The target was 6-carboxy-5,6,7,8-tetrahydropterin synthase from a Nitrospinota bacterium, possibly one domain of the full protein.

Target sequence: MGGYEIGAKSKFSAAHRLRGHRGACKELHGHNWTVEAVFGSAKLDKLGMVVDFHDVRSELEKLASMLDHKTLNNLPQLRGGNPTAERIAKFFFKGLEKSLGLKPTLVRVFETDDAWASYSE

Its site combined strand residues S13, A14, A15, G30, H31 and N32 with loop residues L28, H69, K70 and T71 and the helix residue N74. All structures and binding effects described here were computed from modelled interfaces, and none was measured.

The starting 68-residue minibinder: QPPTAEEVRRRFRRVRRGPRGNPELEDSLEAAEAVFRGSDGSPAQLEQAMRWVRHLERRIRAAEAARQ

Backbone model:
Amino acid sequence: MGGYEIGAKSKFSAAHRLRGHRGACKELHGHNWTVEAVFGSAKLDKLGMVVDFHDVRSELEKLASMLDHKTLNNLPQLRGGNPTAERIAKFFFKGLEKSLGLKPTLVRVFETDDAWASYSE
Amino acid sequence: QPPTAEEVRRRFRRVRRGPRGNPELEDSLEAAEAVFRGSDGSPAQLEQAMRWVRHLERRIRAAEAARQ
Repeated sequence: MGGYEIGAKSKFSAAHRLRGHRGACKELHGHNWTVEAVFGSAKLDKLGMVVDFHDVRSELEKLASMLDHKTLNNLPQLRGGNPTAERIAKFFFKGLEKSLGLKPTLVRVFETDDAWASYSE
Repeated sequence: QPPTAEEVRRRFRRVRRGPRGNPELEDSLEAAEAVFRGSDGSPAQLEQAMRWVRHLERRIRAAEAARQ
């Protein structure tokens, strides 16, 4: 049952609106978002790592920069539905998998300090 | 020292007077204002708002220089 995990976080500031929402979320509003990515393995590599978390952080920051200072509804990377925290989490998950060649355990996106959504496979 | 809400508002007023007709800059300004309106007024959130305003100022100056 043992295993190792590493994680990295990044932040971005962005606005969004949720079309079809009955409340205030249908109007443009914004957040200072935090994204967390977790990678795990039962075994360590020859350097004693799951994966180099500096590489994870670097790629996470690159993905966050694509969303930073934007209205998320206008981004082709999030086309096809409301840019919810859930869809943002999947965006980061798939982006990290593609860039690092390794599937995260999960990606978690915080809209506020106490509200988050995650994506895993 | 973190910025005050009034300092952030003053910077937004200045940025709003910048070059018009650039959709990407207009979109970013609208989004920045939306994040600022939703902020809790804490030093951290005011600093994030100021960071976005400074980013806009740099982009406006770059766009102006490119036209000359």

From the binder's second helix, D27 hydrogen-bonded to target T71 and N74, and S28 to the backbone of H69, while E30, A34 and V35 covered target L28, H29, G30 and A14. From its third helix, Q48 met target N32, W52 lay across S13, A14 and H69, and H55 rested against H69. Each step applied one or two swaps to the parent, the best design so far.

The first step, V35M+R37F, was disfavored by the calculation. Binder V35 had sat against target A14 and G30, while R37 only grazed L28. The variant could not be placed reliably, so neither swap could be singled out.

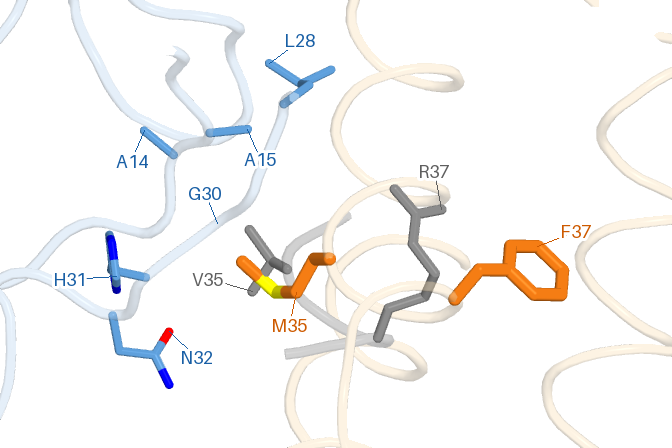
V35M+R37F near target A14, L28 and G30, with old side chains gray, new ones orange and target residues blue. Only one of the repeated predictions is pictured each time, with dashes for its possible hydrogen bonds; the discussion ignores those that don't recur across predictions.

With S28V+V35R, the binder was far less likely to bind, by the model, and its placement was uncertain. Valine had no hydroxyl to offer the target's H69 backbone, and arginine put a long, charged chain where V35 had met A14 and G30. Either change could have been costly.

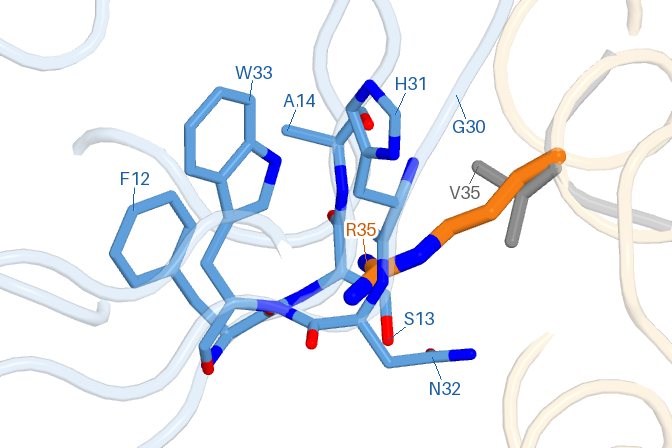
V35R near target A14 and G30, with the variant laid onto the earlier pose.

A34L was computed to be unfavorable. The binder's alanine had fitted against target L28 and H29, and leucine yielded no dependable arrangement. Perhaps the helix ran too close to this loop to admit more than a methyl group.

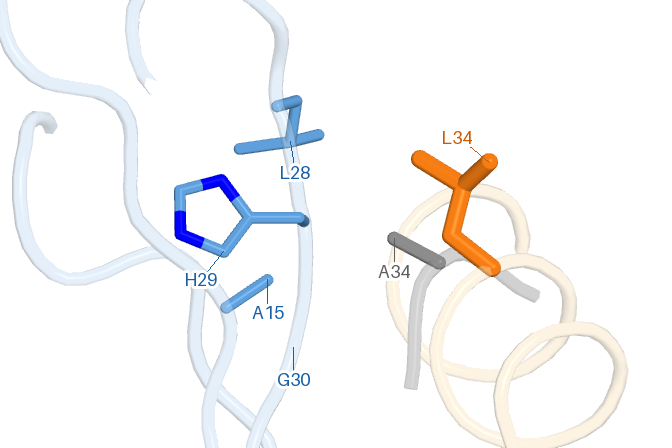
A34L beside target L28 and H29.

The modelled interface deteriorated with V35F. The ring kept the contact with target G30 but traded A14 for H31 and N32. Binder D27 gained a hydrogen bond to the T71 backbone, and E30 a salt bridge to target R17. These additions did not compensate, suggesting that compact valine suited this stretch of strand better.

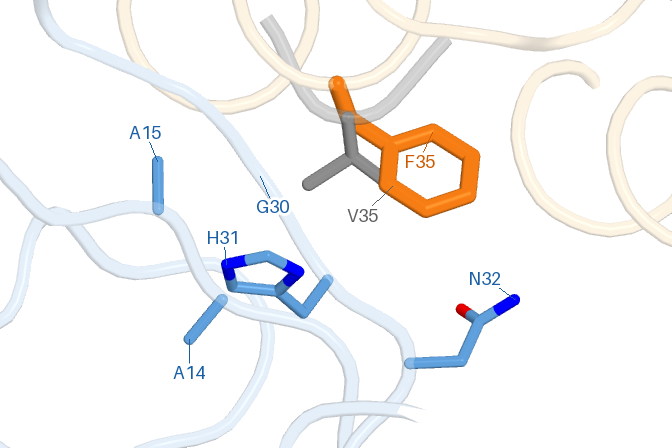
V35F among target A14, G30, H31 and N32.

S28N+V35Q was strongly disfavored. The swaps lengthened the binder's hydrogen-bonding residue at target H69 and put a polar amide in place of the valine at A14 and G30. With no trustworthy complex, their effects could not be separated.

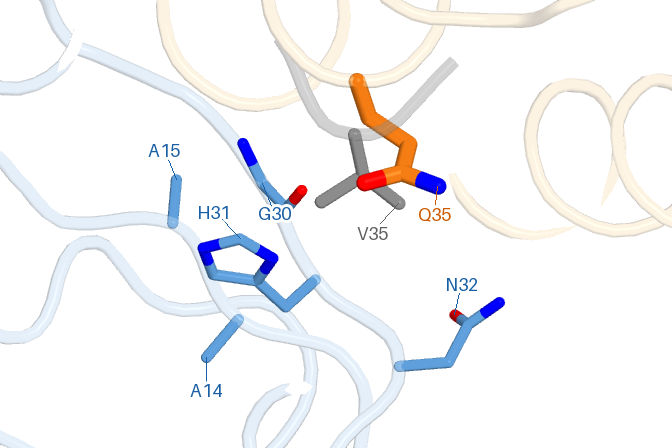
V35Q near target A14 and G30.

A31L made the design less likely to bind, by the model. Binder A31 had only brushed target A15, K70 and T71, yet the leucine variant found no clear position. Light contact may have meant a narrow gap here, with little room to fill.

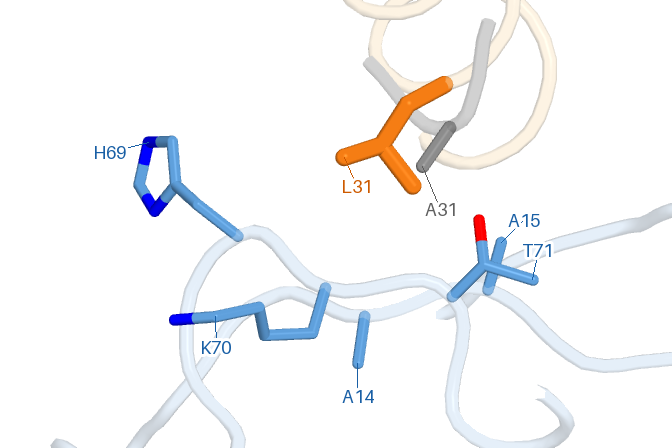
A31L near target A15, K70 and T71.

For E30F+W52Q, the calculation was strongly unfavorable, and the binding geometry was left unresolved. Binder E30 had leaned on target L28, and W52 had spanned S13, A14 and H69. Losing the broad indole was a plausible cause, although the new phenylalanine could have contributed.

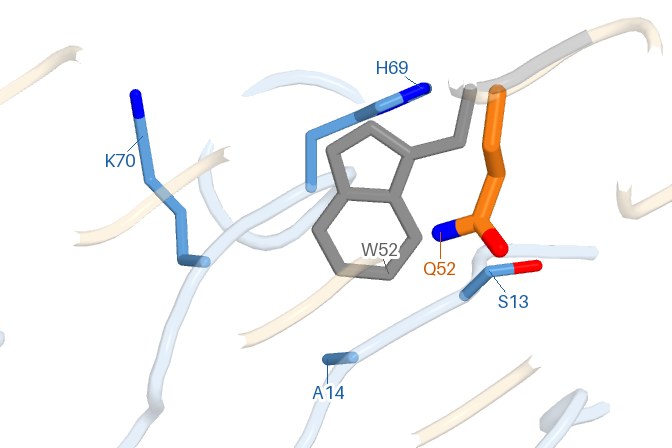
W52Q near target S13, A14 and H69.

D27E+A31I was disfavored. It extended the acid that had bonded to target T71 and N74 and put a branched side chain beside A15, K70 and T71. The model offered no reliable contacts to explain the result.

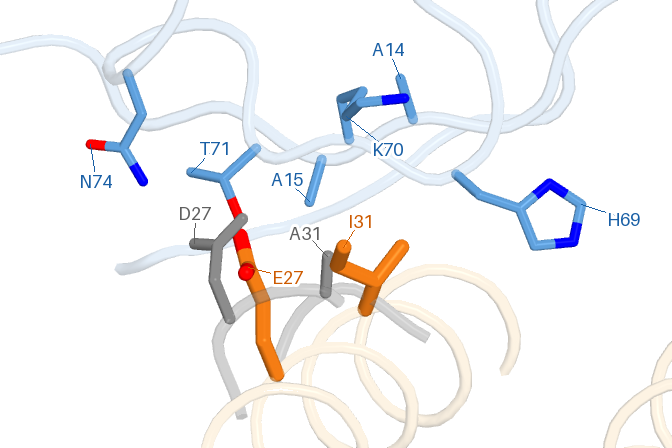
D27E+A31I near target A15, K70, T71 and N74.

With D27E alone, the modelled interface improved, and this variant became the parent. The glutamate kept the hydrogen bond to target N74 but gave up the one to T71, and binder S28 lost its bond to the H69 backbone. The extra methylene may have allowed a more comfortable approach to N74, though the contacts did not explain the gain. The comparison pointed to A31I as the liability in the previous pair.

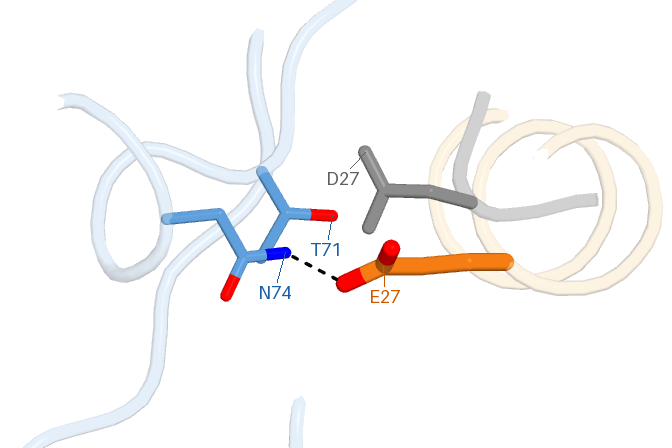
D27E beside target T71 and N74.

G38R was computed to be highly unfavorable. Where glycine had made no lasting contact, arginine reached the backbone of target A24 and lay against H29. Binder E30 also paired with target R17, and Q48 hydrogen-bonded to N32. However, binder A34 lost H29, and V35 lost both A14 and G30, so the polar gains seemed to come at the expense of a close nonpolar fit.

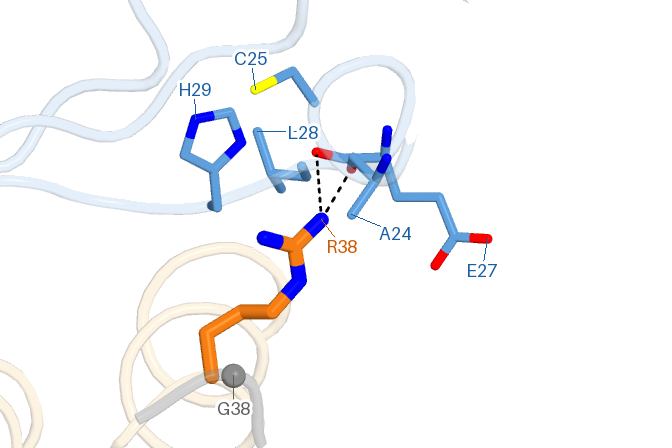
G38R near target A24 and H29, with the old binder laid onto the new pose.

The calculation disfavored S28T. Threonine, like serine in this parent, only skimmed target H69. Binder Q48 and W52 gained hydrogen bonds to target N32 and S13, but A34 again parted from H29, and V35 from A14 and G30. The added methyl may have shifted how the helix sat.

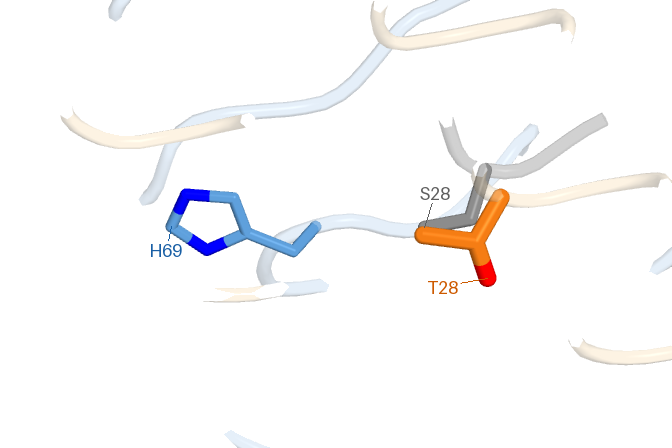
S28T beside target H69.

W52L left the binder much less likely to bind, by the model, and without a well-defined position. Leucine remained hydrophobic but lacked the flat surface that tryptophan had spread over target S13, A14 and H69. Together with the earlier glutamine variant, this suggested that the ring's size and shape mattered.

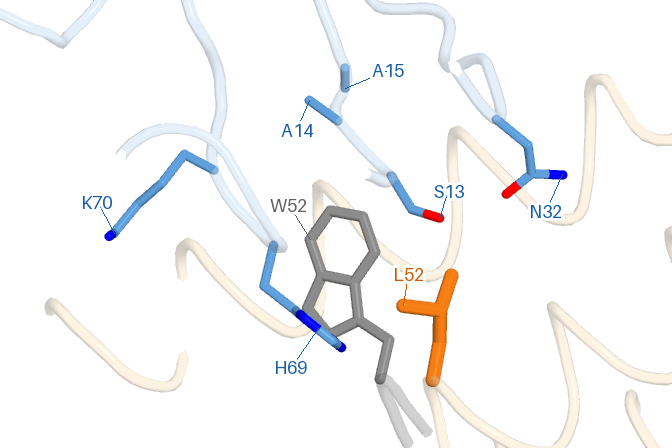
W52L near target S13, A14 and H69.

The modelled interface deteriorated with F12L. This position, in the binder's first helix, had no persistent target contact with either residue. Even so, binder E30, Q48 and W52 gained polar links to target R17, N32 and S13, while A34 lost H29 and V35 lost A14 and G30. Any effect was presumably indirect, perhaps through the packing of the binder's own helices.

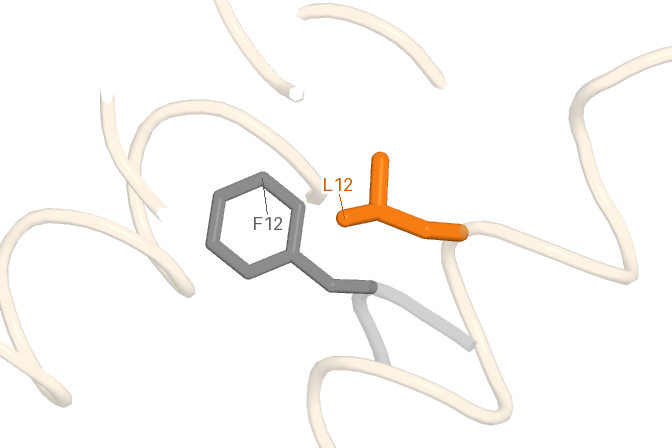
F12L, with no target residue close enough to be drawn.

Q48M+R51D was strongly favored by the calculation and became the parent, with D27E retained. Binder Q48 had touched target N32, whereas the flexible, nonpolar methionine lay along G30, H31 and N32. At binder position 51, arginine's salt bridge to target D68 gave way to a hydrogen bond from aspartate to H69, whose imidazole could suit a short carboxylate partner.

Binder W52 also gained a hydrogen bond to target S13 and contact with A15. Meanwhile, the second helix loosened its contacts from E30 to target L28, from A34 to H29 and from V35 to A14. A better-seated third helix apparently outweighed these losses, but neither swap was tested alone.

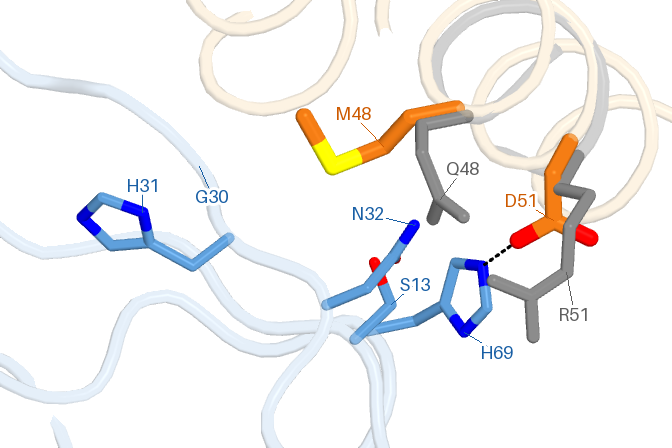
Q48M+R51D near target G30, H31, N32 and H69, with the old binder laid onto the new pose.

On this parent, A31L was computed to be very unfavorable. Alanine had lightly touched target L28 and T71, and leucine now pressed against K70. Binder E27 lost its hold on target N74, and A34 lost L28. The added bulk seemed to wedge the helix away, consistent with the earlier leucine and isoleucine results.

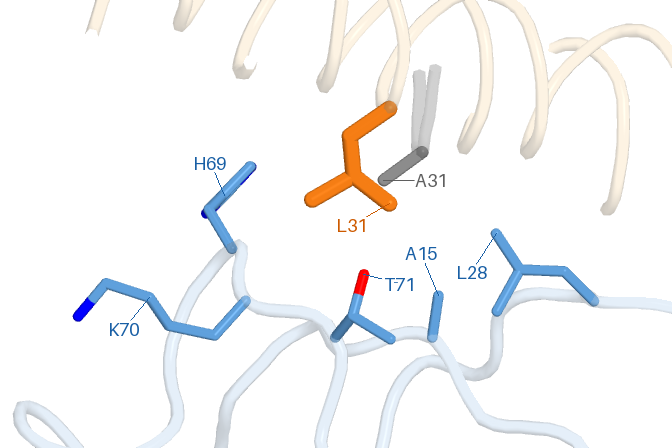
A31L near target L28, K70 and T71.

With E30W+H55L, the modelled interface deteriorated sharply. Tryptophan made fuller contact with target L28 than glutamate had, and leucine still met H69. Yet binder E27 no longer nestled against target N74, and W52 lost A15. Disturbance of these contacts may have explained the decline, which could not be assigned to either swap.

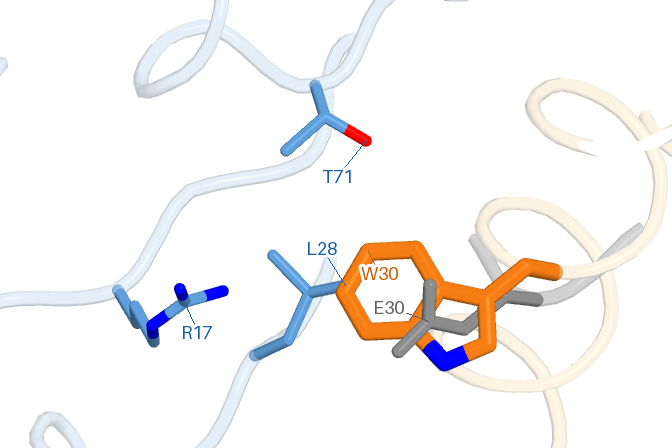
E30W near target R17, L28 and T71.

The best design overall carried D27E+Q48M+R51D. It had a confidently modelled interface and was predicted to be far more likely to bind than the start.

Final sequence: QPPTAEEVRRRFRRVRRGPRGNPELEESLEAAEAVFRGSDGSPAQLEMAMDWVRHLERRIRAAEAARQ

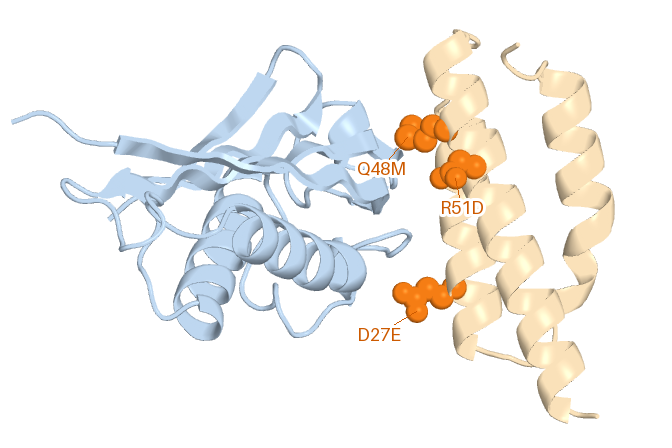
The final complex, with the target pale blue, the binder pale orange and the changed side chains as orange spheres.

For this target, the predictions favored a broad tryptophan at binder position 52, hydrogen-bonded to target S13 and covering S13, A14, A15, H69 and K70. Around it, they favored methionine at 48 along target G30 to N32 paired with aspartate at 51 bonding to H69, while H55 stayed against that same histidine. On the second helix, they preferred glutamate at 27 for target N74, alanine at 31 and 34, and compact valine at 35.

They argued against added bulk at binder positions 28, 31, 34, 35 and 38, against shrinking W52 or the more remote F12, and against the E30W+H55L pair. Extra hydrogen bonds and salt bridges did not by themselves improve predicted binding, and variants that gained them generally fared worse when the existing close fit was disturbed.